The target is a DUF3237 domain-containing protein from Onygenales.

Target sequence: MSGFPSLEPAFTIQVKIQPPTAIGIAARGTQLMVTPMISGTVKSENSFTPVFNGEFVGQGNDYIYVDPDGKHLRLNAHGVIKTTDDATVYLNYTGIVDMTPALSSILSGESESTVTPFGNSFTHLTFQTGNEKYASLETGVWVAAGHFIYVKGNPTIVEYKVSKVTYKD

Starting nanobody (VHH), numbered sequentially rather than by an antibody scheme: ELQLVESGGGLVQAGGSLTVSCAASGFTFDFVNMHWSRQAPGKERELVATILISGNTLYADTVKGRFTISRDNAKNTLYLQMNSLKPEDTAMYYCARLDSGDDDYDYWGQGTQVTVSG

Predicted complex (target, then binder):
């Protein structure tokens, strides 16, 4: 199957989010929701280099547009990661999330505790850093599948399994 | 072969304490989130505690402050310390690896019974 890319497992990001604030629709004609990203972690897969472990610093936000059909969310999230060896890495991700009944229940606060399936959330991630050890994050193409871990009474965890796009025979 | 085997359940008086454990094998234990779930007779399963790959923990409101989830990655063992037990904590307690909420990728142990009397 020559020409199709391969995916190399790289690292897992877990983001703790608060319920979205709906901005609403007026003259612009589009729904916007803003979701605080109050903390998070990055943990490298066993064999991935450079080893990328760390925690989010400060609060990020996900600026989420809802398609007119109400069935797709378009993410634009921003955060800053401090690595365990004290580097600073900016993270942006964009992507598409299906508004499934499970996710709708989680976002409305009506869900029981659950772990949602993969297959409904896909993102593209970009990075920026001033630290040479992590410079290769800036030049790779990074994609992820995501899902939600929800324990009632707690902030929701969004978990992203991030892969580097590669080409291998 | 992936296996999750719970143990340590039993009968305990209300107000008492009990620790259940789960031996895991067949996967790289420290790279997965682990969970405890429980099911009382005639009720749906309830996810009561989660430990993430970061070590961060989450607890259902019904057990928060009374239960502590922990893991020993060197021994591939998950623990649930249950304090101040109440009759409503009576349930079968299941260790789980819930990767995706999909039967093909979620794994459950056989469970261990905890019965709180009095």
């Amino acid at each position: 199957m020559s020409g199709f890319p391969s995916l190399e497992p790289a690292f897992t990001i877990q983001v703790k989010i608060q319920p979205p604030t709906a901005i609403g629709i007026a003259a612009r004609g589009t729904q916007l929701m803003v979701t605080p990203m109050i903390s998070g972690t990055v943990k490298s897969e066993n064999s991935f280099t450079p080893v990328f472990n760390g925690e989010f610093v400060g609060q990020g936000n996900d600026y989420i547009y809802v398609d007119p059909d109400g069935k797709h969310l378009r993410l634009n999230a921003h955060g800053v990661i401090k690595t365990t060896d004290d580097a600073t890495v900016y993270l942006n991700y964009t992507g598409i999330v299906d508004m499934t009944p499970a996710l709708s229940s989680i976002l409305s606060g009506e869900s029981e505790s659950t772990v949602t399936p993969f297959g409904n959330s896909f993102t593209h991630l970009t990075f920026q850093t001033g630290n040479e050890k992590y410079a290769s994050l800036e030049t790779g193409v990074w994609v992820a599948a995501g899902h939600f871990i929800y324990v009632k009474g707690n902030p929701t965890i969004v978990e992203y399994k991030v892969s580097k796009v590669t080409y291998k025979d | 072969e992936l296996q999750l085997v719970e143990s340590g359940g039993g009968l305990v008086q209300a107000g008492g304490s009990l620790t259940v454990s789960c031996a895991a094998s067949g996967f790289t234990f420290d790279f997965v989130n682990m969970h405890w779930s429980r099911q009382a007779p005639g009720k749906e399963r309830e996810l009561v505690a989660t430990i993430l790959i970061s070590g961060n923990t989450l607890y259902a409101d019904t057990v928060k402050g009374r239960f502590t989830i922990s893991r020993d990655n060197a021994k591939n063992t998950l623990y649930l310390q249950m304090n101040s037990l109440k009759p409503e904590d009576t349930a079968m307690y299941y260790c789980a690896r819930l990767d995706s909420g999909d039967d093909d990728y979620d794994y459950w142990g056989q469970g261990t019974q905890v019965t709180v009397s009095g």

All structures and outcomes here are computed rather than measured, so every effect on binding should be read as a prediction.

The first mutant changes the binder's Phe31 to Trp. This CDR1 phenylalanine lies against target residues Lys43, Glu45 and Asn46, where a strand runs into a loop. The mutation is predicted to be damaging. Trp31 keeps those neighbors and adds the target's Ser44, while binder Ile53 gains a backbone hydrogen bond to target Lys43. The added contacts do not explain the result, though a bulky indole may suit this polar patch poorly. The starting design remains the current lead.

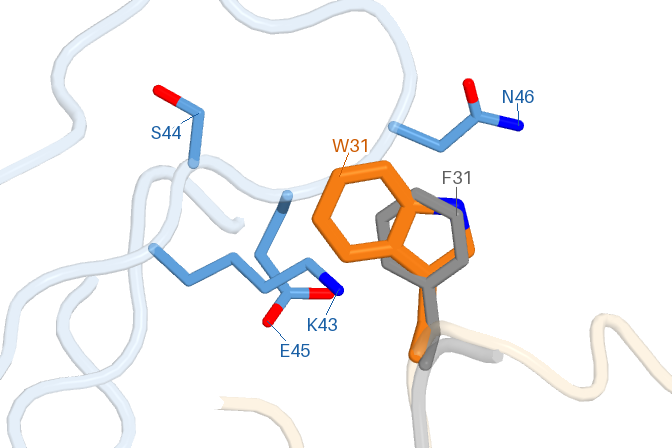
Phe31 to Trp, with the old side chain in gray, the new one in orange, and target Lys43, Ser44, Glu45 and Asn46 in blue. Each close-up shows one of several predicted models, with close polar atoms joined by dashes; the text goes by what most predictions agree on, which may be fewer bonds.

Next is Tyr59 to Ser in CDR2, where the tyrosine has a backbone hydrogen bond to the target's Asn154. This change is predicted to be advantageous. Ser59 preserves the bond, binder Leu47 now meets target Thr114, and the backbones of binder Asp61 and target Lys152 form a hydrogen bond. The benefit may be indirect, with the nearby framework settling against the target's loops. The Ser59 mutant becomes the current lead.

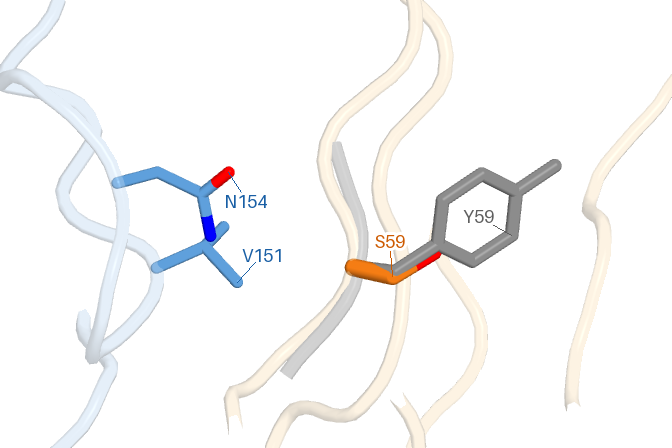
Tyr59 to Ser, beside target Val151 and Asn154.

Two CDR3 mutations come together, Leu98 to Phe and Ser100 to Val. The leucine rests on target Val115, and the serine only grazes target Thr116, Pro117 and Phe118. The pair is predicted to be damaging and is not kept. Phe98 still meets Val115, whereas Val100 has no consistent partner. The ring may fit less well than leucine, but this mutant alone cannot separate the two effects.

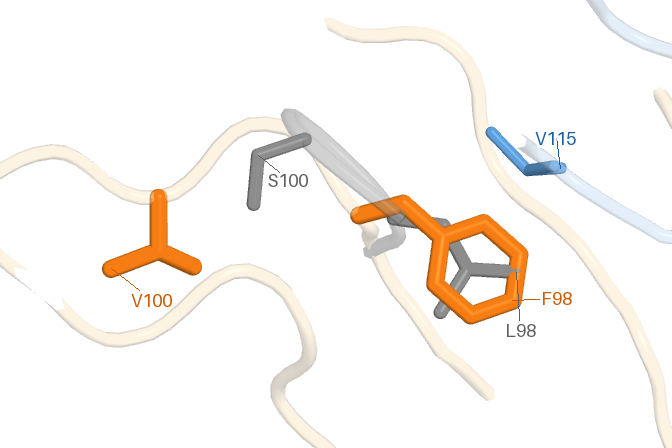
Leu98 to Phe and Ser100 to Val near target Val115, with the earlier binder superposed on the mutant's pose.

Leu98 to Ser puts a small polar group in place of the binder side chain that covers target Val115. The effect is predicted to be severely damaging, and the current lead stands. The nanobody can no longer be placed reliably on the target. Serine probably gives up a hydrophobic contact that anchors CDR3, which suggests that a residue can matter greatly even with a small footprint.

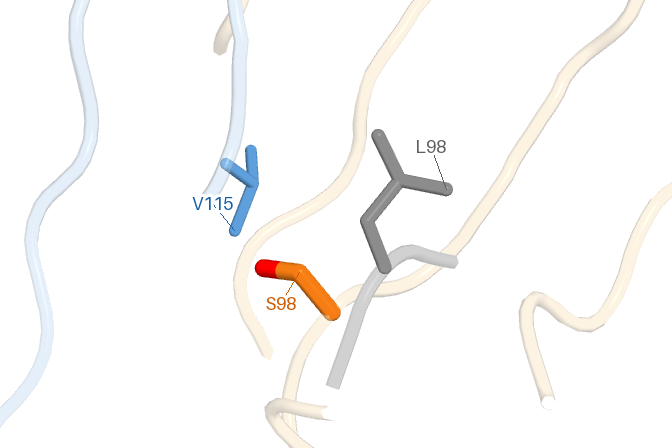
Leu98 to Ser, shown with target Val115.

Ser100 to Val is now made alone, at the CDR3 position that skims the target loop from Thr116 to Phe118. It is predicted to be tolerated, with essentially no change, and the current lead keeps serine. Val100 makes only faint contact with target Phe118, as expected at the rim of an interface. This points to Phe98 as the likely liability in the earlier double mutant.

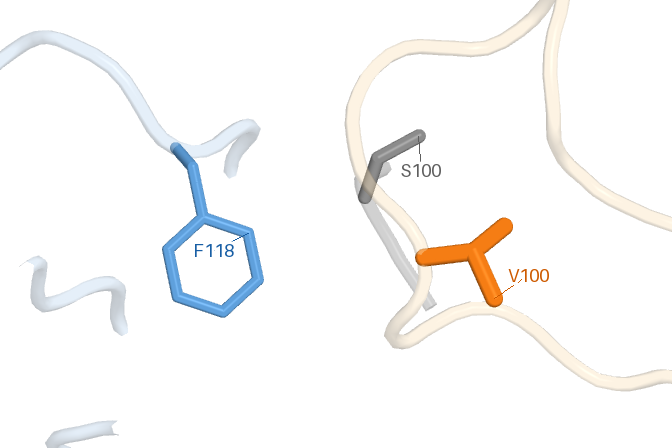
Ser100 to Val, shown with target Phe118.

In CDR2, Leu58 to Tyr replaces a side chain that sits against the target's Val151 and Asn154. This mutation is predicted to be damaging, so leucine stays. Tyr58 retains both partners and extends to target Lys16 and Ile157, but binder Phe31 loses target Glu45 and binder Leu47 loses target Thr114. Making room for the ring may shift the nanobody enough to loosen contacts elsewhere.

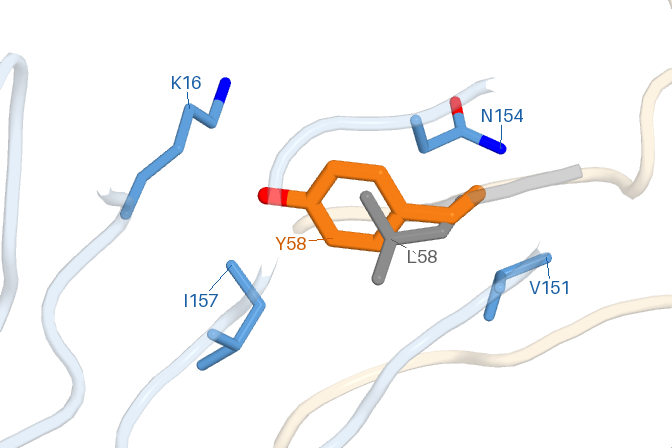
Leu58 to Tyr among target Lys16, Val151, Asn154 and Ile157.

Leu58 to Asp brings a negative charge to the same binder position, where leucine meets target Val151 and Asn154. It is predicted to be strongly damaging and is dropped. The model yields no dependable arrangement of the complex. A likely reason is that aspartate removes nonpolar cover from Val151 and is itself costly to strip of water. Together with the tyrosine result, this suggests a preference for a medium-sized aliphatic side chain.

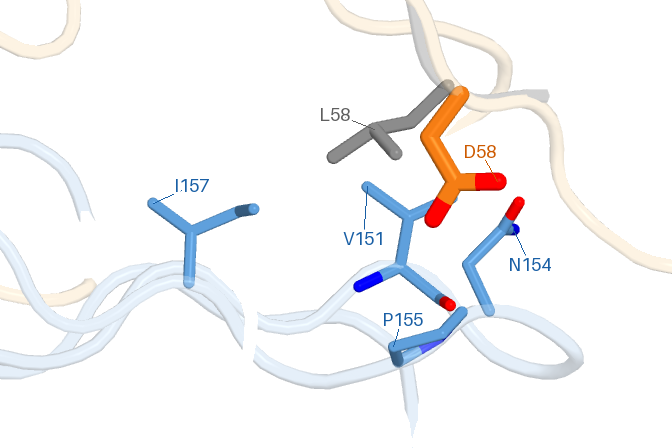
Leu58 to Asp, superposed on the current lead's pose, with target Val151, Asn154, Pro155 and Ile157.

The next mutant combines Leu52 to Val with Ile53 to Tyr in CDR2. Leu52 contacts target Gln14 and Ile157, while Ile53 lies across target Thr12, Gln14 and Lys43, all on strands. The combination is predicted to be damaging and is set aside. Val52 keeps Gln14 but falls short of Ile157, Tyr53 has the same partners as isoleucine, and binder Phe31 loses target Glu45. The missing hydrophobic contact with Ile157 is a plausible cause, although the tyrosine's bulk could also contribute.

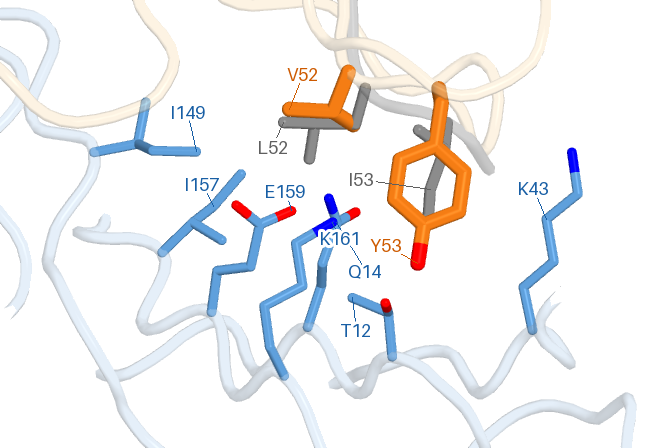
Leu52 to Val and Ile53 to Tyr, with target residues including Thr12, Gln14, Lys43 and Ile157.

Ser54 to Pro alters the CDR2 residue that leans on target Thr41. The substitution is predicted to be damaging, leaving the current lead in place. Pro54 still touches Thr41, but binder Asp30 loses its backbone hydrogen bond to target Lys43, and binder Ile53 parts from target Gln14. Proline restricts the backbone and lacks an amide hydrogen, so it may reshape the loop and disturb its neighbors.

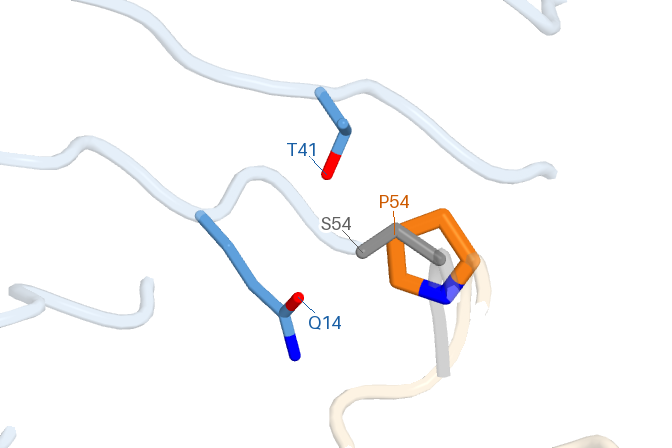
Ser54 to Pro, beside target Gln14 and Thr41.

Thr50 to Arg lengthens and charges a CDR2 side chain that only brushes target Ile149 and Val151. This is predicted to be highly damaging, and threonine is retained. The nanobody docks differently, and Arg50 finds no lasting contact with the target. There may be too little room for arginine in the original arrangement, and those nonpolar neighbors offer nothing to balance its charge.

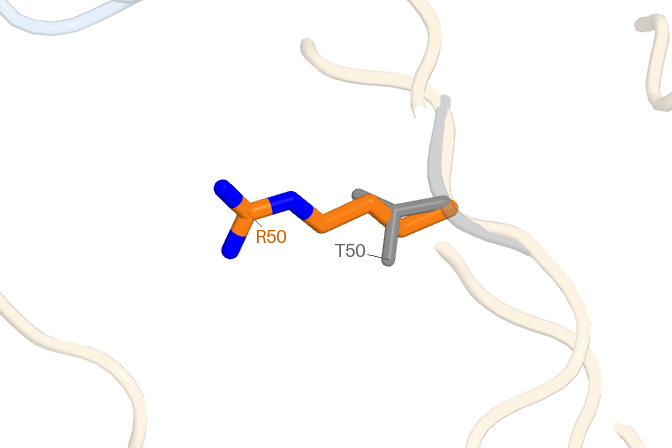
Thr50 to Arg, with the earlier binder superposed on the mutant's pose and no target residue near enough to draw.

Leu52 to Trp places the largest side chain where the binder's leucine meets target Gln14 and Ile157. The mutation is predicted to be severely damaging and is not carried forward. No trustworthy placement of the nanobody emerges, so there are no new contacts to interpret. The indole is probably too large for the space between CDR2 and the target's strands.

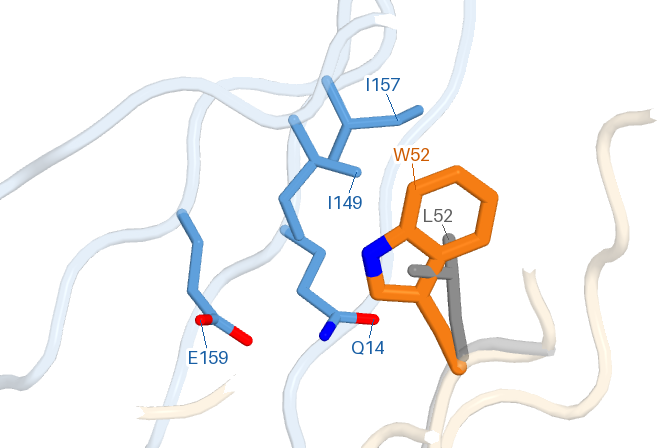
Leu52 to Trp, superposed on the current lead's pose, with target Gln14, Ile149, Ile157 and Glu159.

Ile53 to Leu moves the branch point of the CDR2 side chain that spans target Thr12, Gln14 and Lys43. The swap is predicted to be tolerated, with no clear gain or loss, and the current lead keeps isoleucine. Leu53 touches the same residues. Similar size and hydrophobicity appear to be enough here, whichever way the chain branches.

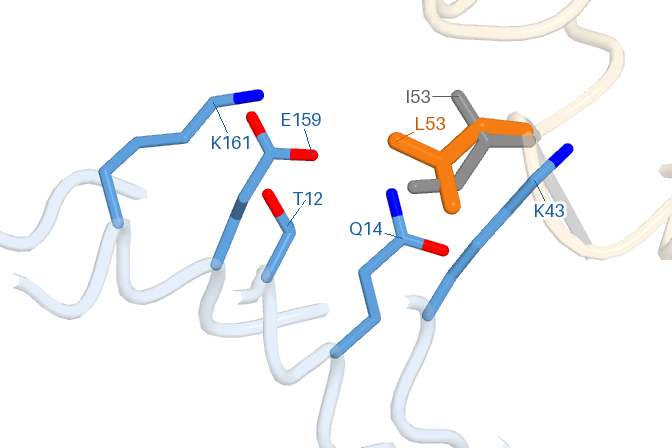
Ile53 to Leu, with target Thr12, Gln14, Lys43, Glu159 and Lys161.

Another double mutant pairs Asn33 to Asp in CDR1 with Ser59 to Tyr, which restores the original CDR2 residue. Asn33 hydrogen bonds to target Gln14 and Glu159, and Ser59 has the backbone bond to target Asn154. Together the mutations are predicted to be advantageous, and both enter the current lead. Asp33 keeps the bond to Gln14 but loses the one to Glu159, whose negative charge now lies close to its own. Tyr59 holds the Asn154 bond, while the backbone link between binder Asp61 and target Lys152 disappears.

This mutant differs from the starting nanobody only by Asp33, and it surpasses a design that had already surpassed the start. Aspartate therefore accounts for the predicted gain over the start. The contacts do not explain why, since neighboring carboxylates would ordinarily repel.

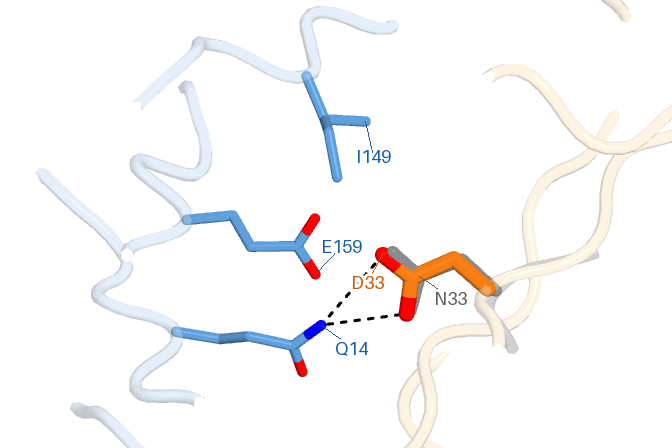
Asn33 to Asp, with target Gln14, Ile149 and Glu159.

Phe31 to Met exchanges the CDR1 ring beside target Lys43, Glu45 and Asn46 for an unbranched chain. The exchange is predicted to be advantageous, and Met31 joins Asp33 in the current lead. Methionine contacts Lys43 and Glu45 but no longer Asn46. Its flexibility may let it follow the carbon stems of those charged side chains more closely than a rigid ring can, which would also fit the poorer result with tryptophan.

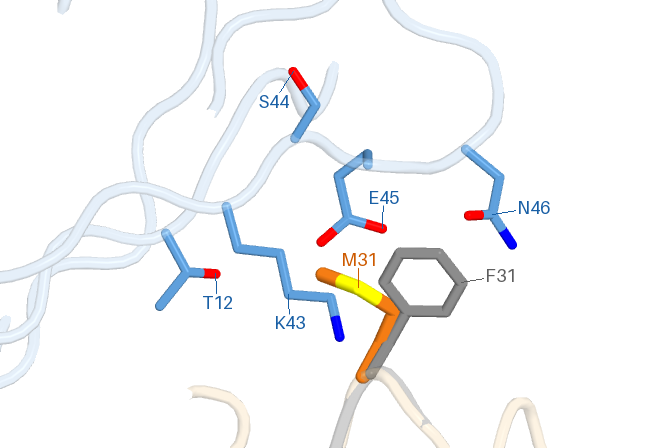
Phe31 to Met, with target Thr12, Lys43, Ser44, Glu45 and Asn46.

Leu52 to Phe and Ser54 to Asp are made together in CDR2, where the leucine touches target Gln14 and Ile157 and the serine touches target Thr41. The result is predicted to be strongly damaging, and neither is kept. Phe52 adds target Ile149 to its neighbors, and Asp54 adds a hydrogen bond to Thr41. Binder Leu47 picks up target Thr114, but binder Ile53 loses target Gln14. Crowding by the ring would agree with the Trp52 result, though a cost from the new charge cannot be excluded.

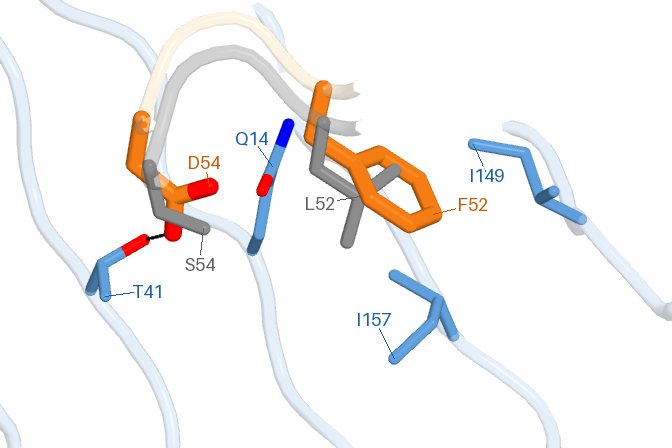
Leu52 to Phe and Ser54 to Asp, with target Gln14, Thr41, Ile149 and Ile157.

Asp99 to Leu removes a charge from CDR3, at a position in marginal contact with target Phe118 and His147. It is predicted to be tolerated but neutral, so the current lead is unchanged. Leu99 comes near target Val115, Thr116, Pro117, Phe118 and His147 without settling firmly on any. It probably buries too little surface for the added hydrophobicity to help.

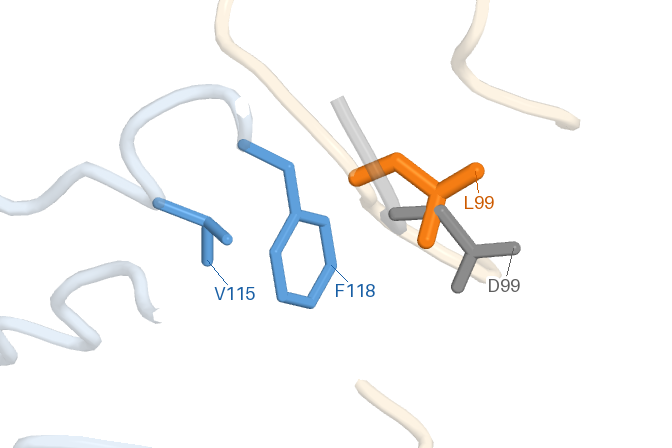
Asp99 to Leu, near target Val115 and Phe118.

Thr50 to Trp introduces a large aromatic group where the CDR2 threonine lightly meets target Ile149 and Val151. This mutation is predicted to be severely damaging and is discarded. Trp50 presses on target Ser113 and Val151, and binder Ser54 gains a hydrogen bond to target Gln14. However, binder Ile53 loses Gln14, and the hydrogen bonds from binder Tyr59 to target Asn154 and from binder Lys64 to the backbone of target Gly153 both vanish. As with arginine, bulk seems to be the problem, here perhaps prying the binder away from that target loop.

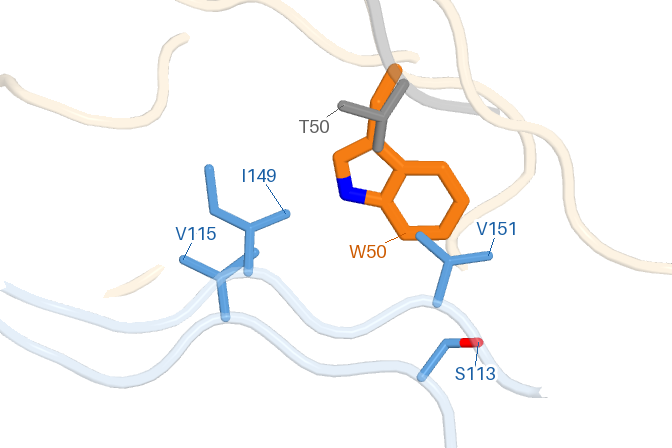
Thr50 to Trp, with target Ser113, Val115, Ile149 and Val151.

The best design overall carries Phe31 to Met and Asn33 to Asp, with position 59 back at its original tyrosine. Relative to the start, this combination is predicted to be highly advantageous, and its interface is modeled with confidence.

Final nanobody sequence: ELQLVESGGGLVQAGGSLTVSCAASGFTFDMVDMHWSRQAPGKERELVATILISGNTLYADTVKGRFTISRDNAKNTLYLQMNSLKPEDTAMYYCARLDSGDDDYDYWGQGTQVTVSG

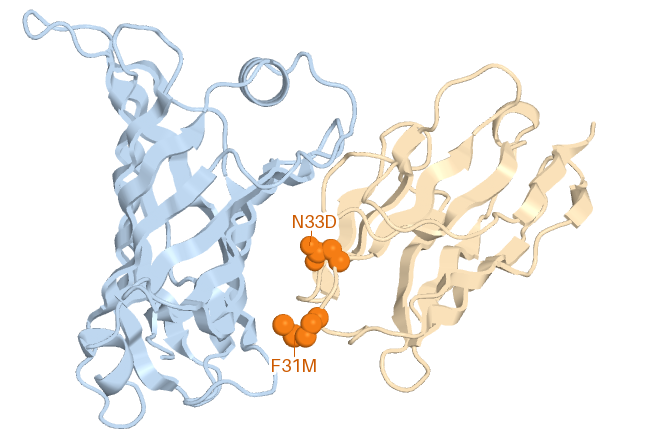
The whole final complex, with the target in pale blue, the binder in pale orange, and the changed side chains Met31 and Asp33 as orange spheres.

Against this target, the predictions favor medium-sized, nonaromatic hydrophobic side chains at the main packing positions. Leucine is the preferred residue among those tried at binder position 52 against target Gln14 and Ile157, at 58 against target Val151 and Asn154, and at 98 against target Val115. Binder position 53 accepts isoleucine or leucine over target Thr12, Gln14 and Lys43. In CDR1, the models favor flexible methionine at 31 along target Lys43 and Glu45, and aspartate at 33 bonded to target Gln14, despite the target's nearby Glu159.

The favored design also retains hydrogen bonds involving the backbone, from binder Asp30, Tyr59 and Lys64 to target Lys43, Asn154 and Gly153, respectively, and the contact of framework Leu47 with target Ser113. Binder positions 50 and 54 appear best left small, while the hydrophobic replacements at 99 and 100 make little difference. The predictions argue against bulk at 50, aromatic rings at 52, 58 and probably 98, tryptophan at 31, proline at 54, and short polar or charged replacements for the leucines at 58 and 98. Fit appears to count for more than reach, since several larger side chains touch more of the target and still fare worse.